Side-chain substitutions in a minibinder against ferritin

The target is ferritin from Endopterygota: MKCLILLGIFVVAANAQSCYDDTQGACSRPGASDDLPNCNAKYSGFETVSADLSSYVKRAVLYSYDYLLMSTHFGNYEKNRAGFEKLFKGLSDFQWESAIDVIKYVTKRGGSIDFQTNHNTNTTRVAETTELQSLAKALENEKVMAKEIHSIHRKVARLHHEHQAQDNHDPETASYLEEHFAHKQAKTIRDLSGHTNDLKNLLKSGESSLSLYLFDEYLQKL

The starting minibinder is: GDDDDDSEFEELKKLFAEDYDIKEFVKAMAKFMLERVDDDDDDDDEDDRIELMLFINLLENLSNDDEDDEQFLLFLLARLREKFGFG

Computed backbone of the complex, before any changes:
């Protein structure tokens, strides 16, 4: 006696709900759901990086704040470093404008920004920061921002693999990041690296008070 | 130089220091300016509208009891004054 028990359970996977399905529900009878949750403008892999873009906005605002504090520190009566004041004001404006650019982009993709921010900037001691240290800190900050853009870009530039549960591919987001950030960030990082190294070399030659004065005059004229 | 801008900022702070919630004042200013931008119907104002919405959202997430929050509030006020002016 051969007993073969074959239990085949085939479960048909439900289709993802669509805007068309939502509208059919809304029109079926009076008092049906008025909610059309699938009729927003979101598509492709954008949703997977929406939180990362929100985090980028929050950091851009915090860096804009830190840069403005540094700008006012150098511009005060005792320091009187108008060139450094101008440089850090420009960095503050750059990050502020970058935050607005990302918010505008997220809105165009049908998303929204979560502004629950912990704006605690932790430990920037503006009054204790030298001119050279301020340039090095700005360079580090701008590298952090570039790394965040690269991380988001990597997430959306990957091709989907059949074994992945989620398709993150979004060429539109990748193109946005390349066009709006990659060039500007590379230029800013190069400029800050140049300033940091130039000032370091000037300070090695002695006459540090004169070197700082001349370097500040140089920054005023850029 | 540019010391006059810091002086104006300190004067504004003094005007609203006595038992006045400067956070609520700055938020009210931002909402007022947002209404003016919305009434203008100019397509060039989208960035201004987004910036004002950013101000309002950042202000709504501040606490009242932190010295860092007060300094950040002054930063937001400086940005608002620079972008839209007070007069």
């Amino acid at each position: 006696m051969k007993c073969l028990i074959l239990l085949g359970i085939f479960v048909v996977a439900a289709n993802a709900q669509s805007c068309y399905d939502d509208t059919q529900g809304a029109c079926s009878r009076p008092g049906a759901s008025d909610d059309l949750p699938n009729c927003n403008a979101k598509y492709s892999g954008f949703e997977t990086v929406s939180a990362d873009l929100s985090s980028y906005v929050k950091r851009a605002v915090l860096y804009s704040y830190d840069y403005l504090l540094m700008s006012t520190h150098f511009g005060n009566y005792e320091k009187n470093r108008a060139g450094f004041e101008k440089l850090f004001k420009g960095l503050s404006d750059f990050q502020w404008e970058s935050a607005i650019d990302v918010i505008k982009y997220v809105t165009k993709r049908g998303g929204s920004i979560d502004f629950q921010t912990n704006h605690n900037t932790n430990t920037t001691r503006v009054a204790e920061t030298t001119e050279l240290q301020s340039l090095a800190k700005a360079l580090e900050n701008e590298k952090v921002m570039a790394k965040e853009i690269h991380s988001i870009h990597r997430k959306v530039a990957r091709l989907h693999h059949e074994h992945q549960a989620q398709d993150n591919h979004d060429p539109e987001t990748a193109s946005y990041l390349e066009e709006h950030f990659a060039h500007k960030q590379a230029k800013t990082i190069r400029d800050l690296s140049g300033h940091t190294n130039d000032l370091k070399n000037l300070l090695k030659s002695g006459e540090s008070s004169l070197s700082l004065y001349l370097f500040d005059e140089y920054l005023q004229k850029l | 130089g540019d010391d006059d801008d810091d002086s104006e900022f300190e004067e504004l702070k003094k005007l609203f220091a006595e038992d006045y919630d400067i956070k609520e004042f700055v938020k009210a200013m931002a909402k007022f300016m947002l209404e003016r931008v919305d009434d203008d119907d100019d397509d060039d104002d989208e960035d201004d509208r987004i910036e004002l919405m950013l101000f309002i959202n950042l202000l709504e997430n501040l606490s009242n009891d932190d010295e860092d929050d007060e300094q950040f509030l002054l930063f937001l006020l400086a940005r608002l004054r620079e972008k839209f002016g007070f007069g």

All structures and effects on binding described here come from computation, and none from experiment.

1. What does E51A do to the starting design, the first parent, whose E51 hydrogen-bonds to target W96 and rests against both W96 and I100? Predicted affinity decreases sharply, and the parent stays. The variant has no reliable modelled placement on the target, probably because alanine can neither make the hydrogen bond nor fill the same space.

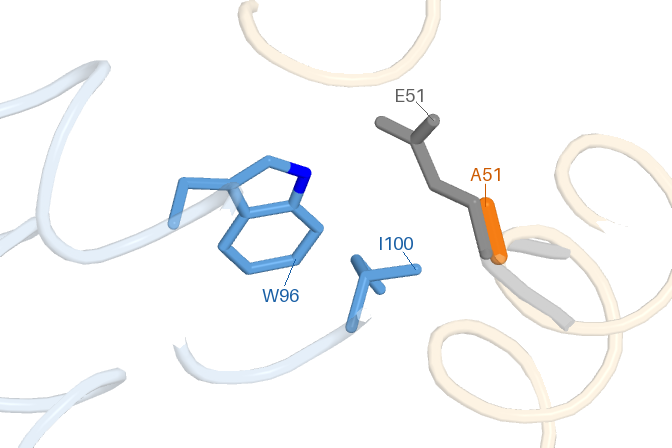
Binder substitution E51A, with the old side chain in gray, the new one in orange, and target W96 and I100 in blue. Throughout, dashed lines are the polar contacts of just the one model drawn; the discussion ignores those that don't recur across predictions.

2. How does E51A fare alongside L54M, which replaces a binder leucine lying against target W96, I103 and F115? The variant badly underperforms the parent in silico and is dropped. Its position is too uncertain to assign contacts. E51A alone is already damaging, so the methionine's own effect remains unknown.

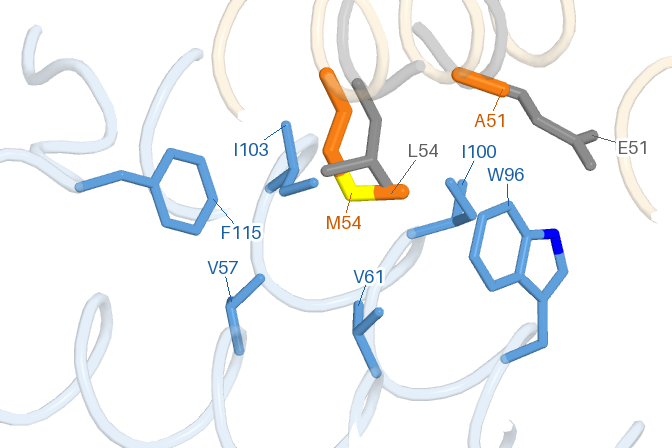
Binder L54M and E51A near target V61, W96, I100, I103 and F115.

3. What if E51W, at the contact with target W96 and I100, is paired with F72V, where the binder meets target V61 and Y65? Predicted binding is greatly reduced, and neither substitution is kept. No dependable complex emerges. Tryptophan may crowd one site while valine leaves a gap at the other, but the effects cannot be separated.

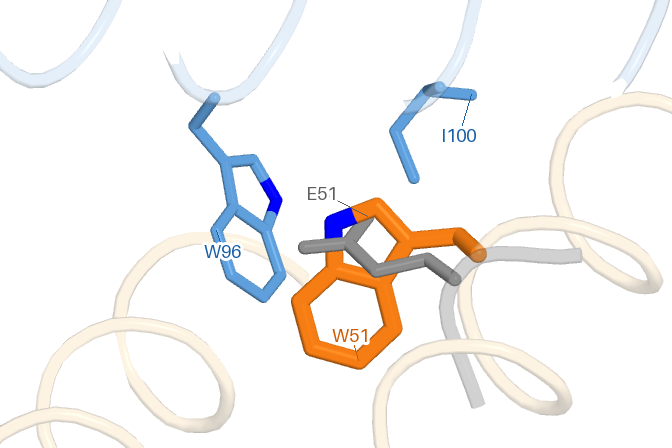
Binder E51W beside target W96 and I100.

4. Does A28E matter, at a position in binder helix 2 with no steady contact with ferritin? Predicted binding is essentially unchanged, and the parent is retained. The glutamate makes no lasting contact either, so its charge probably lies too far away to count.

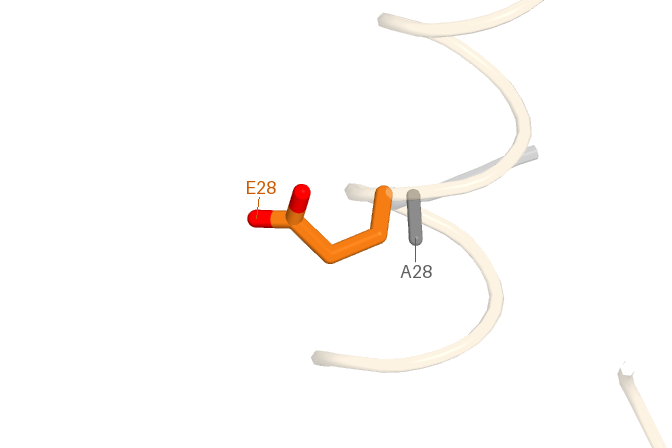
Binder A28E, with no target residue close enough to draw.

5. What comes of D4E, which lengthens an acidic side chain outside the interface, in binder helix 1? Predicted affinity stays about level, and the substitution is not adopted. The new residue has the same charge and likewise does not engage the target.

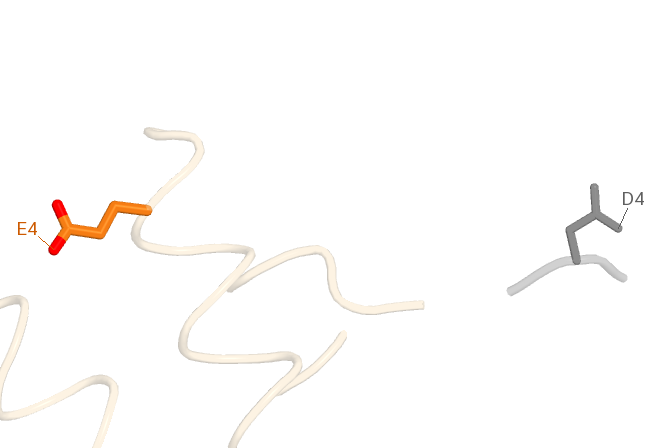
Binder D4E, with the old binder laid onto the new pose and no target residue nearby.

6. And S7A, which removes a hydroxyl from another helix 1 residue with no regular target partner? The variant performs much like the parent in silico and is set aside. Binder A7 stays clear of the interface. Elsewhere, binder Q71 loses its hydrogen bond to target Y65, which suggests that this bond contributes little.

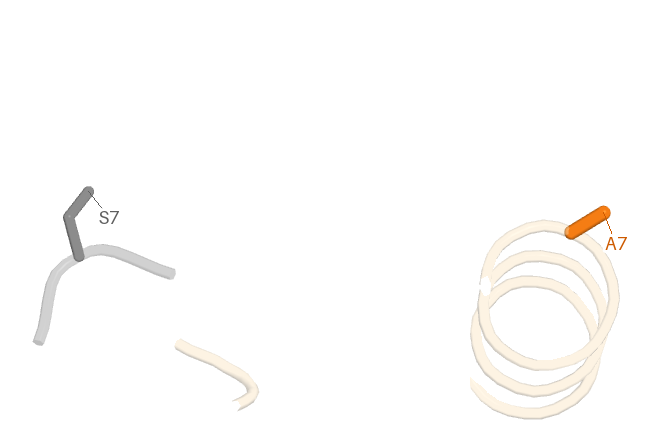
Binder S7A, with the old binder overlaid on the new pose and no target residue in range.

7. What is the effect of R79K in binder helix 4? The arginine hydrogen-bonds to target S64 and to the side chain and backbone of S92, lies against D93 and W96, and forms a salt bridge with D93. With lysine, predicted affinity decreases, so arginine stays. Binder K79 keeps the salt bridge, the W96 contact and the bond to the S92 side chain, but loses the other hydrogen bonds and the packing against D93. Charge alone seems insufficient: arginine's broad guanidinium group can reach more partners at once.

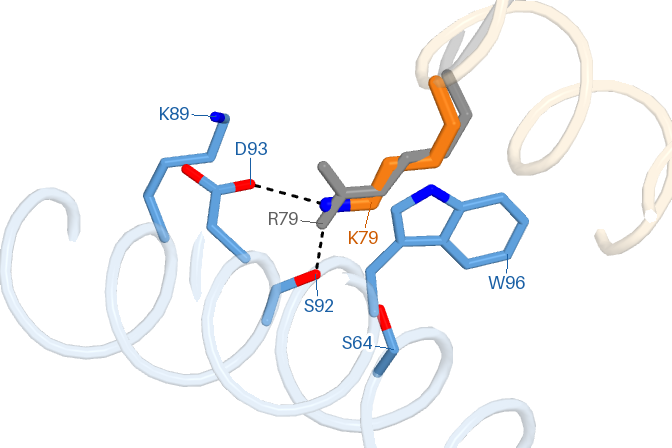
Binder R79K among target S64, K89, S92, D93 and W96.

8. How does the design respond to F72Q, which puts an amide in place of the binder ring touching target V61 and Y65? The modelled interface deteriorates, and phenylalanine is retained. Binder Q72 still meets Y65 but no longer V61, and neighbouring Q71 loses touch with target L69. This hydrophobic patch probably suits a large nonpolar side chain better.

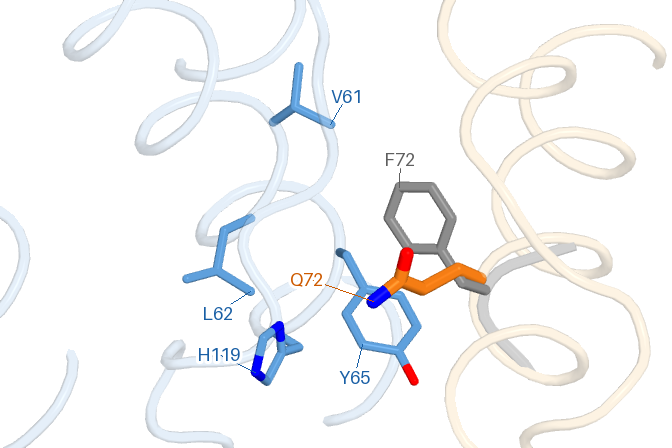
Binder F72Q with target V61, L62, Y65 and H119.

9. What happens when D38N, outside the interface in binder helix 2, accompanies N57A, where helix 3 leans on target F115? Predicted binding is improved, and this variant becomes the parent. Binder N38 has no steady contact, while A57 still touches F115. A methyl group may suit the aromatic ring better than a polar amide does, but neither substitution is tested alone, and the contacts do not settle the cause.

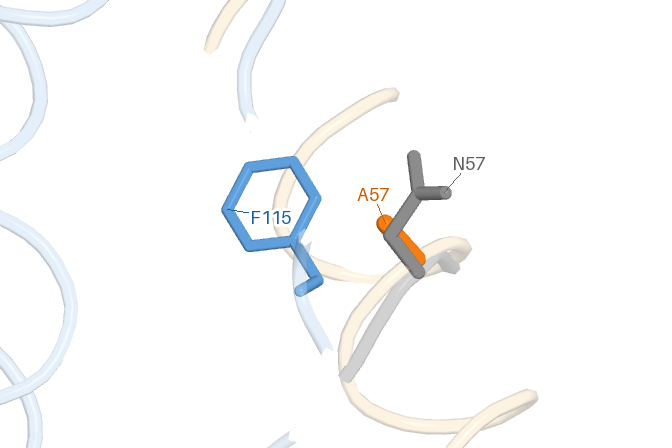
Binder N57A next to target F115.

10. Where does L76F lead, given that the binder's leucine only grazes target W96? The substitution is expected to reduce affinity greatly and is discarded. The variant cannot be placed on ferritin with confidence. Perhaps the rigid ring lacks room and disturbs nearby binder residues F75 and R79.

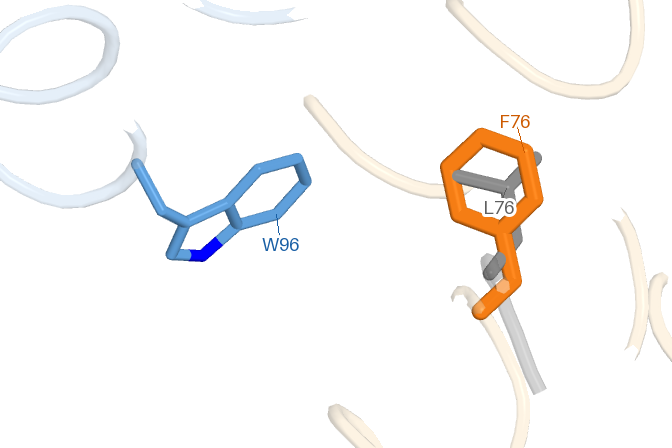
Binder L76F near target W96.

11. How do D47Q and R79M act together, when binder D47 forms a salt bridge with target K104, and binder R79 engages target S64, S92, D93 and W96? Predicted affinity decreases steeply, leaving the parent in place. No trustworthy bound arrangement is found. Neutral replacements cannot make either salt bridge, a plausible cause, though each one's share is unknown.

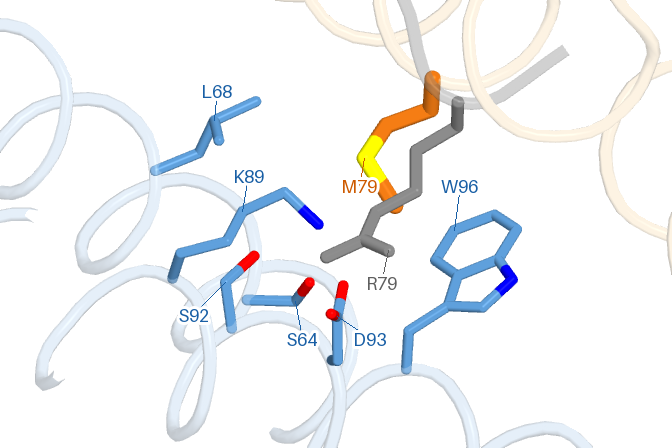
Binder R79M with target S64, L68, K89, S92, D93 and W96.

12. What follows from L58I, which swaps in an isomer where binder helix 3 contacts target V61, W96 and F115? The modelled interface deteriorates severely, so leucine remains. Binder I58 reaches only F115. Isoleucine branches closer to the backbone, and that shape apparently cannot span the same surface despite similar hydrophobicity.

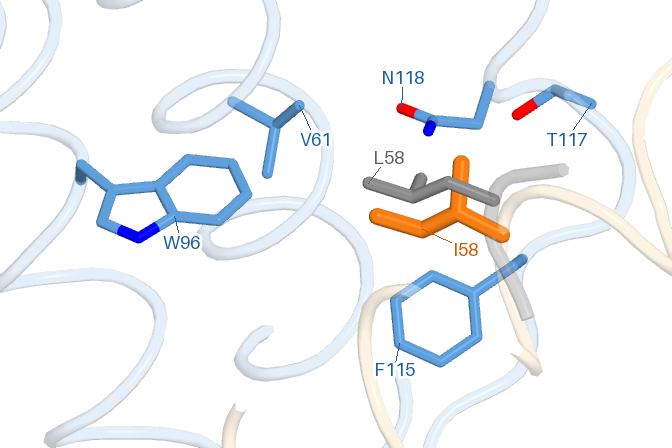
Binder L58I among target V61, W96, F115, T117 and N118.

13. What about E46N with F75S, where binder E46 lies against target K104 and binder F75 nestles among target S64, Y65, L68 and W96? In silico, the pair underperforms the parent by a wide margin and is not kept. The complex is too uncertain to show new contacts. Trading a well-surrounded ring for a small polar serine probably leaves a cavity, although E46N may also contribute.

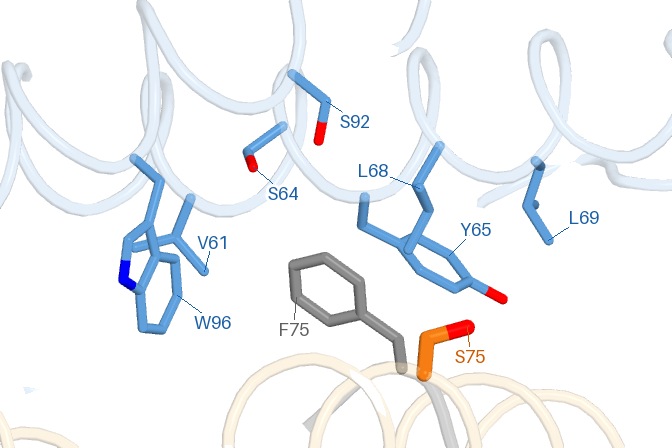
Binder F75S, laid onto the earlier design's pose, with target residues including S64, Y65, L68 and W96.

14. How does F55I turn out, replacing a binder helix 3 ring that sits against target W96? Predicted affinity increases, and the variant becomes the parent, with D38N and N57A carried along. Binder I55 still meets W96, while binder R79 stops packing against target D93 but keeps its salt bridge. A more compact side chain may fit better beside the tryptophan, though the contacts offer no clear explanation.

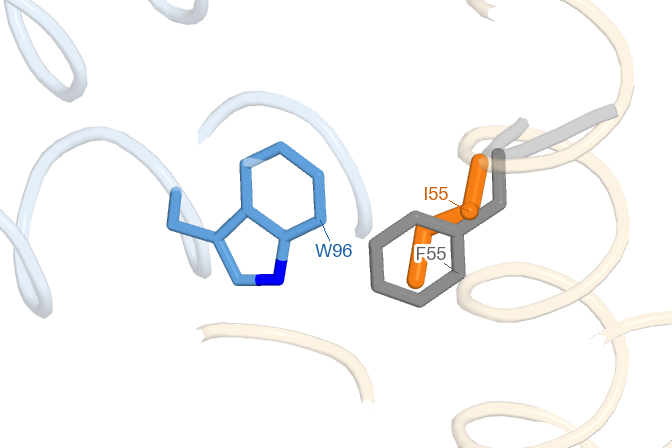
Binder F55I beside target W96.

15. What results from E51S with L54N, where binder E51 meets target W96 and I100, and binder L54 now touches target V61, W96, I103 and F115? Predicted binding is strongly reduced, and both substitutions are dropped. The variant finds no convincing position on the target. Serine is probably too short to stand in for glutamate, and asparagine too polar for this hydrophobic surface, but neither effect is isolated.

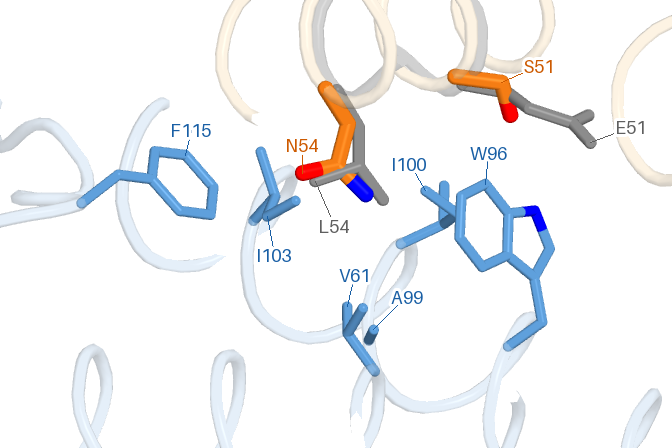
Binder L54N and E51S with target V61, W96, A99, I100, I103 and F115.

The best design overall carries D38N, F55I and N57A, has a confidently modelled interface, and far outperforms the start in silico: GDDDDDSEFEELKKLFAEDYDIKEFVKAMAKFMLERVNDDDDDDDEDDRIELMLIIALLENLSNDDEDDEQFLLFLLARLREKFGFG

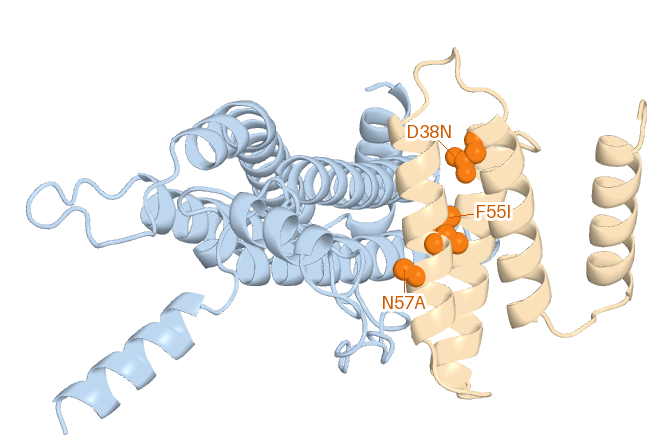
The whole final complex, with the target in pale blue, the binder in pale orange, and side chains that differ from the start as orange spheres.

The predictions favor a binder whose helices 3 and 4 cover target W96 and the hydrophobic surface around it. On helix 3, they favor glutamate at 51 to hydrogen-bond with W96, and leucine at 58 to span target V61, W96 and F115. On helix 4, they favor phenylalanine at 72 against target V61 and Y65, and arginine at 79 to link target S64, S92 and D93. Binder L54, F75 and the D47 salt bridge to target K104 also look worth keeping, although they are only ever changed in combination.

Smaller nonpolar side chains are favored at binder position 55, as isoleucine, and possibly at 57, where alanine is tested only with D38N. The substitutions at 4, 7 and 28, away from the interface, make little predicted difference. The predictions argue against shortening binder E51, placing polar residues at the main hydrophobic contacts, adding bulk at 76, and assuming that isoleucine can replace L58 or lysine R79.